# A nanobody against a GNAT family acetyltransferase

The starting design is a nanobody that lays its CDR3 loop along a strand of the target, a GNAT family acetyltransferase from Burkholderiales. CDR1 and CDR2 rest against a neighbouring helix and the loop leading into it.

Target sequence: MSTPATTSRHQVCSPDAHVELSLNSEGGLAGYTVFNRLVELERRADRYLRAPHSKYDPAYQRRGLATAVYRWGLDAGLCLMTGARQSPGAHALWHALARRYELGYVDLRSKTLRYLGPQVRPQVLDDLHTRMILLGQGWTMDGFCAAAGMR

Starting design: QVQLVESGGGSVQPGESLRLSCQASGRILKIFIMAWYRQAPGKQRELVARIYSDGRIEYGDSAWGRFTISRDNTRNTVYLQMTSLNVEDTAVYYCNGIFLIRRGRLTLEDYWGRGTQVTVSS

Predicted starting complex, target first:
Amino acid sequence: MSTPATTSRHQVCSPDAHVELSLNSEGGLAGYTVFNRLVELERRADRYLRAPHSKYDPAYQRRGLATAVYRWGLDAGLCLMTGARQSPGAHALWHALARRYELGYVDLRSKTLRYLGPQVRPQVLDDLHTRMILLGQGWTMDGFCAAAGMR
Amino acid sequence: QVQLVESGGGSVQPGESLRLSCQASGRILKIFIMAWYRQAPGKQRELVARIYSDGRIEYGDSAWGRFTISRDNTRNTVYLQMTSLNVEDTAVYYCNGIFLIRRGRLTLEDYWGRGTQVTVSS
Repeated sequence: MSTPATTSRHQVCSPDAHVELSLNSEGGLAGYTVFNRLVELERRADRYLRAPHSKYDPAYQRRGLATAVYRWGLDAGLCLMTGARQSPGAHALWHALARRYELGYVDLRSKTLRYLGPQVRPQVLDDLHTRMILLGQGWTMDGFCAAAGMR
Repeated sequence: QVQLVESGGGSVQPGESLRLSCQASGRILKIFIMAWYRQAPGKQRELVARIYSDGRIEYGDSAWGRFTISRDNTRNTVYLQMTSLNVEDTAVYYCNGIFLIRRGRLTLEDYWGRGTQVTVSS
């Protein structure tokens, strides 16, 4: 996926677009990062917001590759959201990205997002409805909230 | 397609220095990682140094304190400055890279150069 030539702040890609970077090595497929659609949200969100998932062969783990691919997506203007639970490694990756990109917390219920702020208490972080988001290049939190229809 | 071409190898005496270069060419959208590996006769290929897209560097045990990796993004070139060379540094040095490429769709691809010989002898 690449950034469209001309888009509004609410659109980075087609909502139906499959967005994936595969890693090919001498021995074939060695891993991938996929930017999944969020089935818990209305389809209009698929134009600018995705849930990334990475899997790499051991030889490519701990080399910053997933971080680099996530940054590539963020720099193209894509916003990213976590799933309901994160491994400690995934959590650390998102906080490392937050050094360069705006991070926020949202509550996801009934296909609706509600902004919780740039930080949340530990009890809120453990809630299955709490998600972290990272804003891609060109986004503000106000713009993201408007695109997502937040109150 | 991407090609990696190493240069700067040769024969030197112990204590001398060499600078290896590796230039990446082709339709590269982004360089994610570049690295140097080496393989001495009868030994397995080993990491010498790696540089990431964010500038972070990782050195293999054999390079500690004597070798420096650096990168020129305007020329898609990575360098290995080797100092205080000794006989144990004799090997073929290989350039390696992971690049963002378009093959219909976007992919990351892992490429190797053909290598450059470094020989350290009296």

Numbering runs sequentially along each chain and follows no antibody scheme. Every structure here is computed, and every effect comes from a prediction model's scoring of the interface rather than from measurement.

Binder L108 and D110 form backbone hydrogen bonds with the target strand at S22 and N24. Binder F32, I98, L100, L106 and L108 cover a largely hydrophobic surface that includes target L21, L23, V69 and W72. In CDR2, R50 and Y52 meet target R63, and D54 meets target R71. Each round is compared with the parent sequence, the best design up to that point.

## CDR3 and the surface around target W72

Round 1 tests L100V/R102D, which scores below the parent sequence. Binder L100 lies against target L21 and W72, while R102 has no stable partner. The model cannot place the variant reliably. Valine may be too short to span the two target residues, though the charge reversal could also matter.

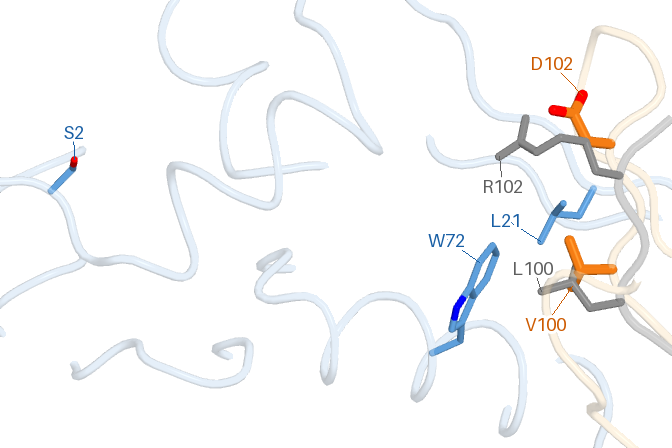
L100V/R102D near target L21 and W72, with old side chains in gray, new ones in orange and target residues in blue. Dashes in these pictures mark polar contacts in a single prediction; the text counts only contacts that most of the models share.

With T107G/D110N in round 2, the modelled interface deteriorates. Binder T107 only grazes the target strand, but D110 hydrogen-bonds to target Y60 and the N24 backbone. No dependable pose emerges. Glycine may loosen the paired strand, and asparagine removes a charge that could strengthen the bond to tyrosine.

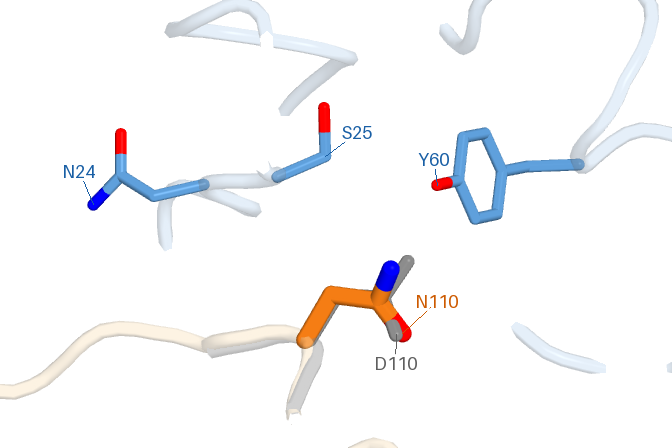
D110N laid onto the earlier pose, with target N24, S25 and Y60.

Round 3, S53W/L106M, is predicted to impair binding. Binder position 53, previously free, now reaches target G64, T67 and A68, and M106 adds target V19 to its W72 contact. But the pose shifts: binder L108 gains a backbone bond to target E20 while losing L23, L100 loses target L21, and R50 leaves target R63. The new contacts apparently fail to repay those displaced.

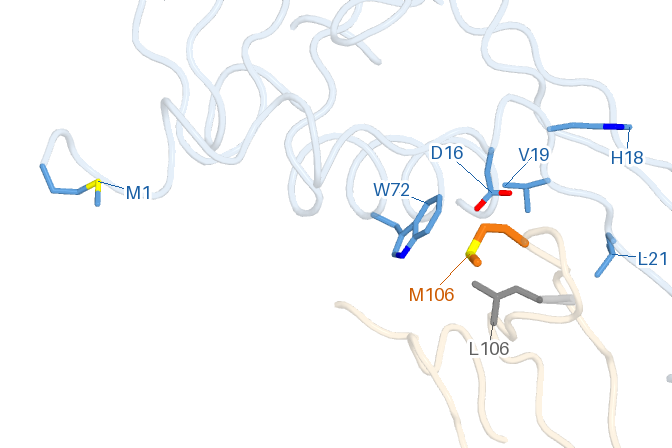
L106M with target V19, L21 and W72.

L100I/E109K, in round 4, scores far below the parent sequence, and its pose is uncertain. Isoleucine branches closer to the backbone than leucine and, like valine, may fit poorly between target L21 and W72. Binder E109 only skims target L23 and N24, so its contacts do not explain any cost of the lysine.

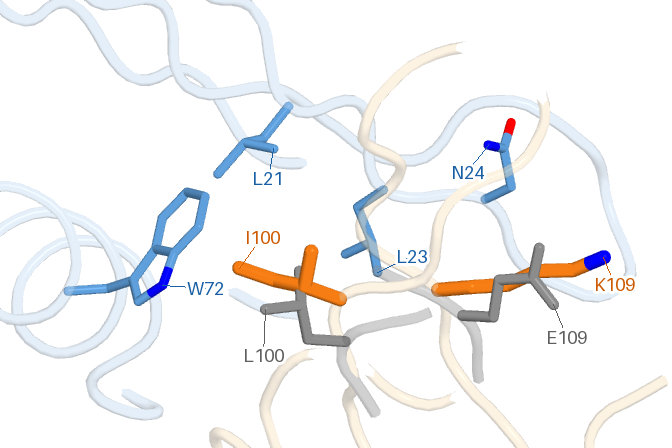
L100I/E109K with target L21, L23, N24 and W72.

## The helix face and the Y60–R63 loop

In round 5, F32Y/R50E is much less likely to bind, by the model. Binder F32 nestles against target A68, V69 and W72, where an added hydroxyl might be buried without a partner. Replacing R50 with glutamate should relieve repulsion from target R63, yet no convincing complex forms, and either substitution could be responsible.

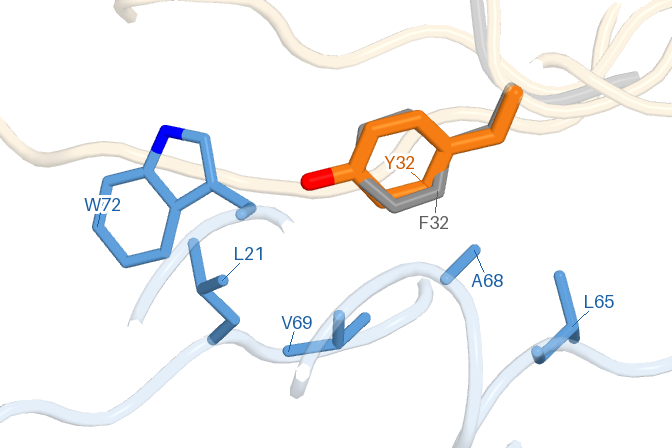
F32Y with target L65, A68, V69 and W72.

Round 6 brings F32I/D110E and scores about level with the parent sequence, which stays in place. Isoleucine gives up most of the ring's contacts, merely brushing target A68. Binder E110 keeps both hydrogen bonds and leans on target Y60 instead of S25, while binder K30 reaches target W72 and L108 reaches V69. Gains and losses may cancel.

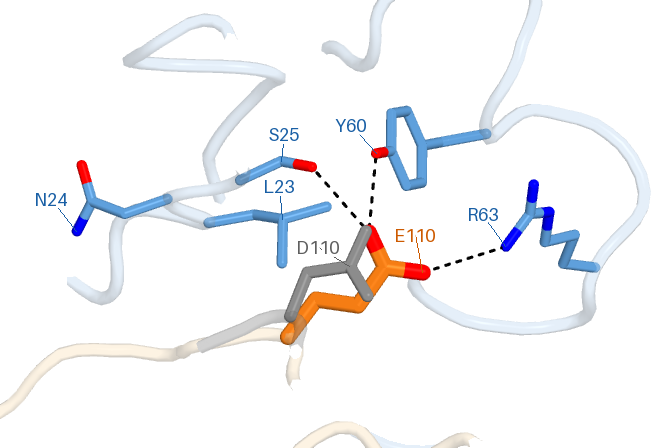
D110E with target N24, S25, Y60 and R63.

With S53N/D110E in round 7, the modelled interface improves greatly. Neither serine nor asparagine at binder position 53 has a steady partner. Glutamate, one carbon longer than aspartate, retains the contacts with target N24, S25 and Y60, rests against the Y60 side chain and forms a salt bridge with target R63, although binder I98 loses touch with Y60. The extra reach is a plausible cause, but D110E is never tested alone. Both substitutions enter the parent sequence.

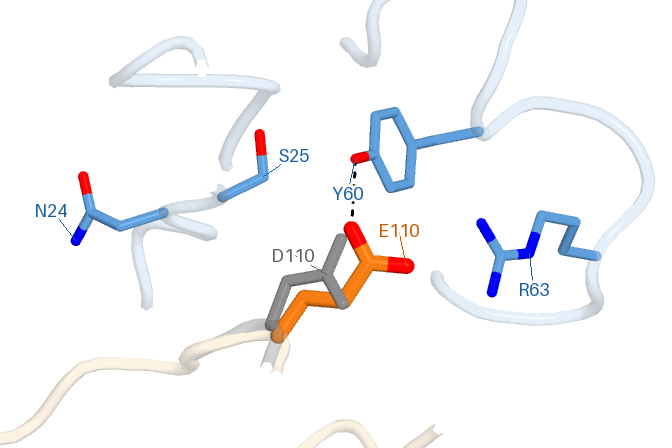
D110E beside target N24, S25, Y60 and R63.

## Along the target strand

Round 8, R50Y/L108R, is predicted to impair binding severely, and the model finds no clear placement. Binder L108 pairs with the strand through its backbone and covers target L21 and L23 with its side chain. Arginine would bring a charge onto those leucines, while tyrosine at 50 changes the contact with target R63.

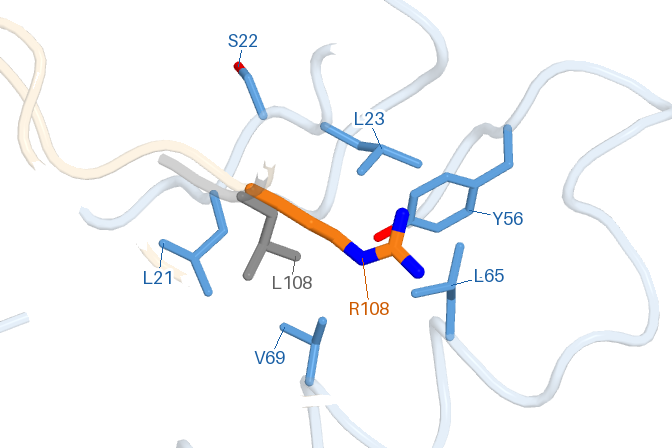
L108R laid onto the earlier pose, with target L21, S22, L23 and V69.

L108F/E109R scores far lower in round 9, also without a trustworthy pose. Phenylalanine keeps binder position 108 hydrophobic, but its ring may be too bulky over target L21 and L23. The charge reversal at the lightly engaged E109 prevents a firm conclusion about size.

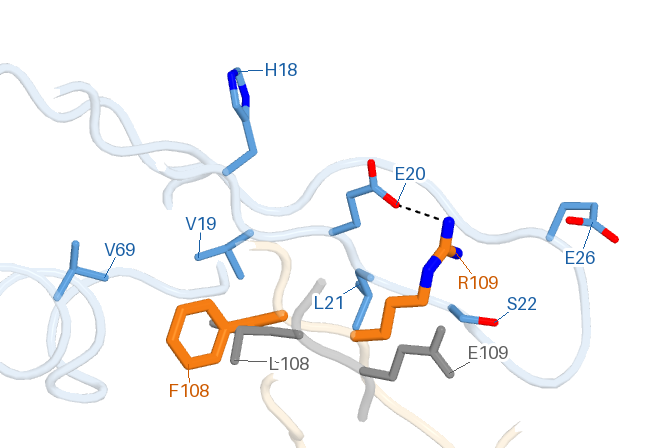
L108F/E109R with target E20, L21, S22 and V69.

For E109H/E110Y in round 10, the modelled interface deteriorates sharply. Binder E109 has little direct contact to lose, but tyrosine cannot reproduce the salt bridge from E110 to target R63 and may crowd target Y60. The docking becomes uncertain.

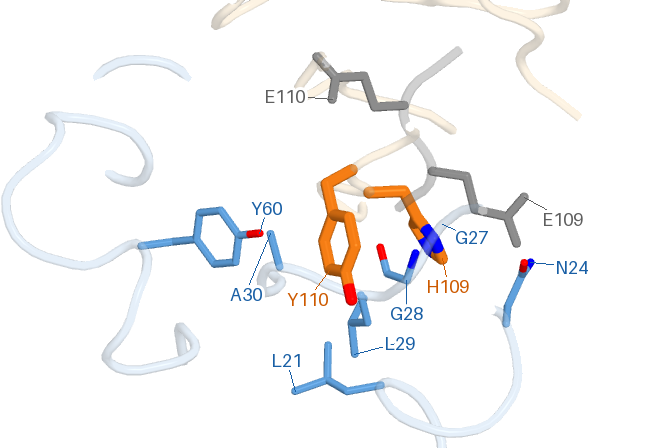
E109H/E110Y with target L21, N24 and Y60.

Round 11 tries D54Y/L108E, which the model rates as far less likely to bind. In the parent sequence, binder D54 forms a salt bridge with target R71. This variant removes that acid and puts another over target L21 and L23, where shedding water would be costly. Either could account for the lack of a settled pose.

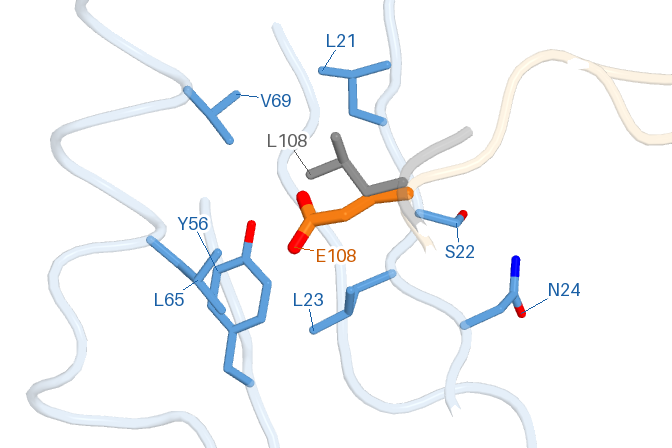
L108E laid onto the earlier pose, with target L21, L23, L65 and V69.

## Around target L65 and R63

I33R/N96E, in round 12, scores far below the parent sequence and cannot be placed with confidence. Binder I33 lightly touches target R63 and L65, and N96 just reaches R63. Such slight contacts explain little, though two new charges may disturb the nanobody's own packing.

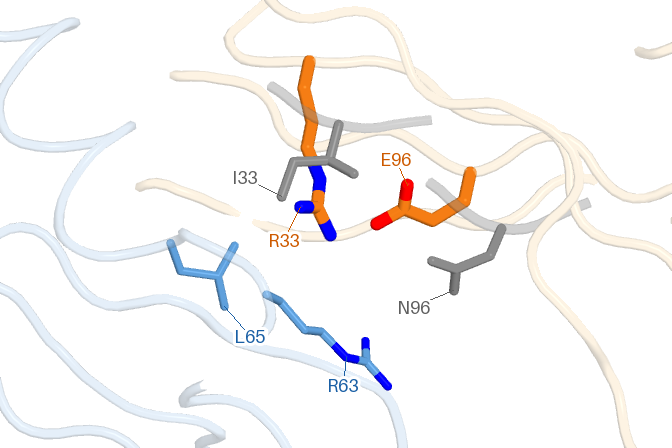
I33R/N96E with target R63 and L65.

In round 13, I98T/L100R is predicted to weaken binding greatly. Binder I98 now sits against target L23 and L65, and L100 against L21 and W72. A smaller polar residue and a charged one probably serve these greasy surfaces poorly, and no reliable pose remains.

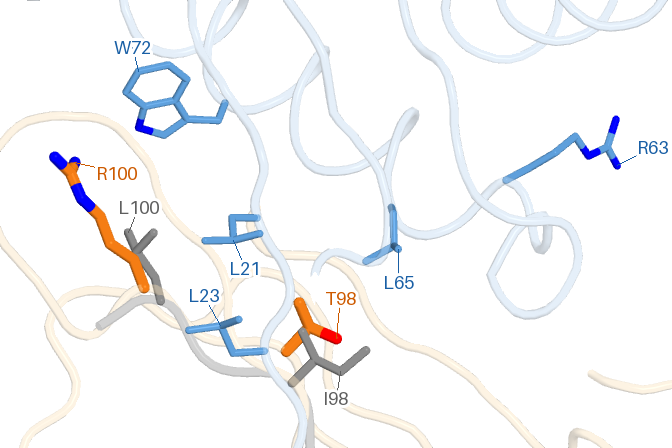
I98T/L100R with target L21, L23, L65 and W72.

The modelled interface also deteriorates steeply with I33T/I98Y in round 14, leaving the arrangement unresolved. Tyrosine may overfill the space isoleucine occupies by target L23 and L65, while threonine makes binder position 33 more polar beside L65.

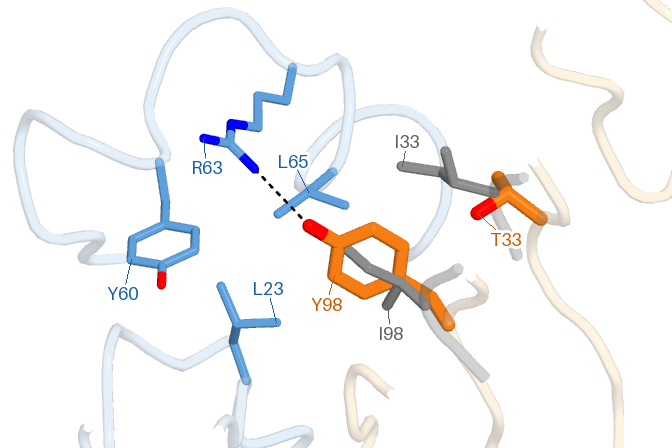
I33T/I98Y with target L23, Y60, R63 and L65.

Round 15, I33K/I98L, scores far lower and again yields no firm pose. Leucine preserves the size of binder I98 but changes its branching against target L23 and L65, and lysine brings positive charge near target R63. Together, these rounds suggest that the two isoleucines fit well, without showing which matters more.

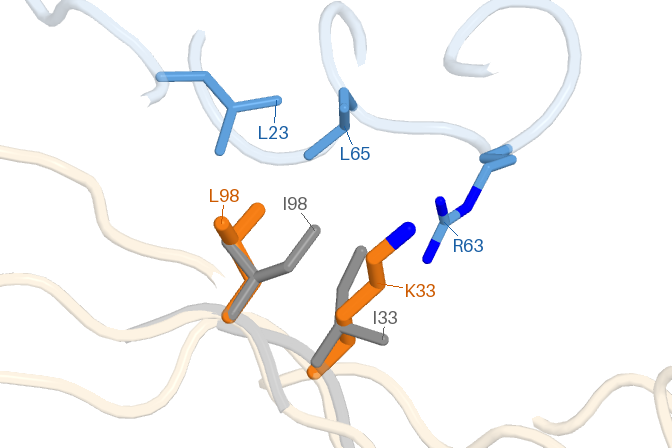
I33K/I98L laid onto the earlier pose, with target L23, R63 and L65.

## CDR2 and the polar edges

D54S/E110K, in round 16, is much less likely to bind according to the model, which gives no dependable complex. The pair removes the acids facing target R71 and R63, and lysine would probably repel the latter.

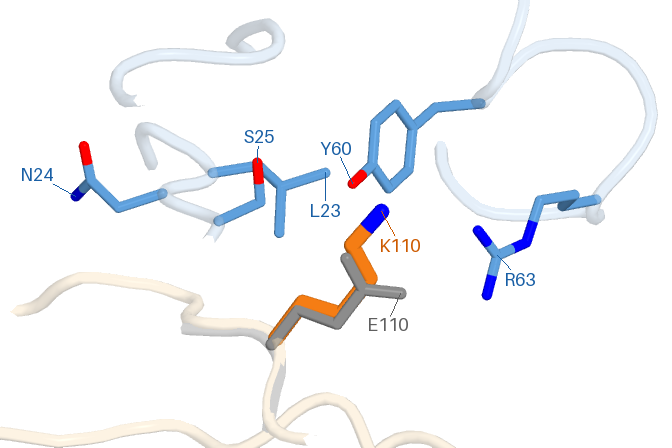
E110K laid onto the earlier pose, with target N24, Y60 and R63.

Round 17, Y52L/R56S, is predicted to improve binding. Binder Y52 touches target R63 and G64 and hydrogen-bonds to the R63 backbone, whereas leucine keeps only the G64 contact. Serine gives up the faint contact of binder R56 with G64. These losses do not explain the gain, though less bulk or less positive charge near target R63 might help. Both substitutions join the parent sequence.

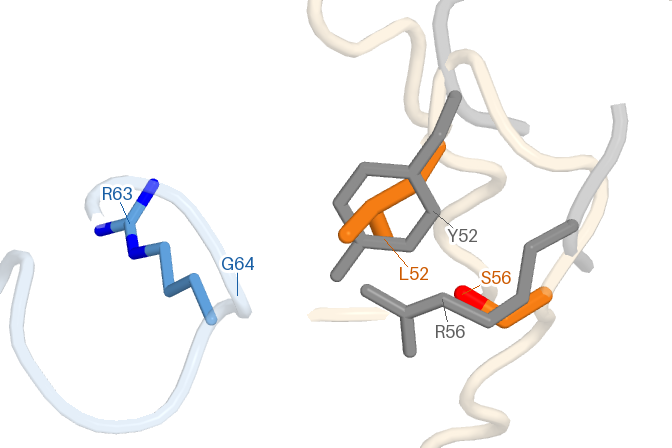
Y52L/R56S with target R63 and G64.

With N53H/T107Y in round 18, the modelled interface deteriorates markedly. Binder N53 only grazes target A68, while histidine lies against both A68 and R71. By now binder T107 hydrogen-bonds to target N24 and the S22 backbone, and tyrosine trades both bonds for simple contact with S22. That loss is a likely cause, although bulk at 53 also accompanies the decline in round 3.

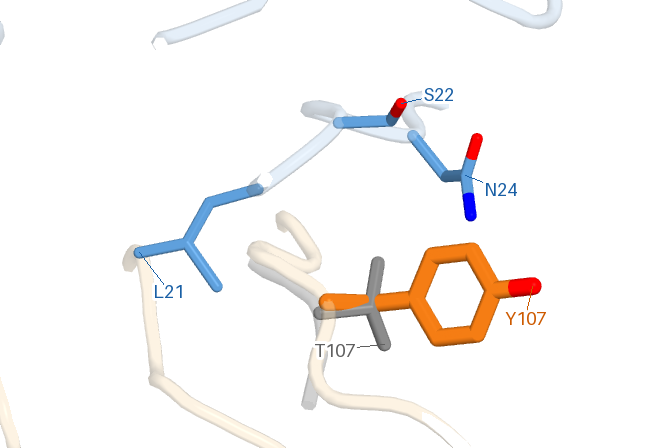
T107Y with target L21, S22 and N24.

## The interface as a whole

The best design carries Y52L/S53N/R56S/D110E and scores far above the start, with a moderately confident predicted interface.

Final design: QVQLVESGGGSVQPGESLRLSCQASGRILKIFIMAWYRQAPGKQRELVARILNDGSIEYGDSAWGRFTISRDNTRNTVYLQMTSLNVEDTAVYYCNGIFLIRRGRLTLEEYWGRGTQVTVSS

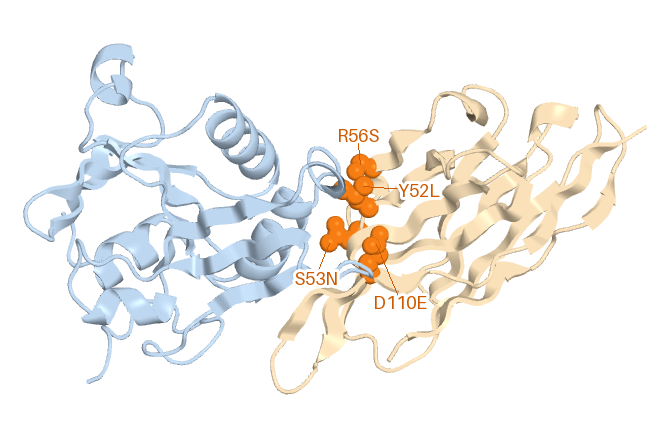
The final complex, with the target in pale blue, the binder in pale orange and side chains that differ from the start as orange spheres.

The predictions favor a binder that pairs with the target strand at S22 and N24 and covers the adjacent hydrophobic surface closely. That means leucines at binder positions 100 and 108 over target L21, L23 and W72, and isoleucines at 33 and 98 by target L65. Binder F32 and L106 complete the cover of target W72, although a variant with isoleucine at 32 holds level.

At the edges, the predictions favor threonine at 107 for hydrogen bonds to the strand, glutamate at 110 against target Y60, and aspartate at 54 near target R71. Neither acid retains a salt bridge in the final model, so those bridges are less certain than the positions themselves. Leucine at 52 and serine at 56 are favored as a pair, and R50 stays despite its like charge beside target R63.

They disfavor charges on the hydrophobic surface, reshaped side chains at 98, 100 and 108, large rings at 53 and 107, and loss of the acid at 110. Because every substitution is tested with a partner, each single-position preference remains an inference.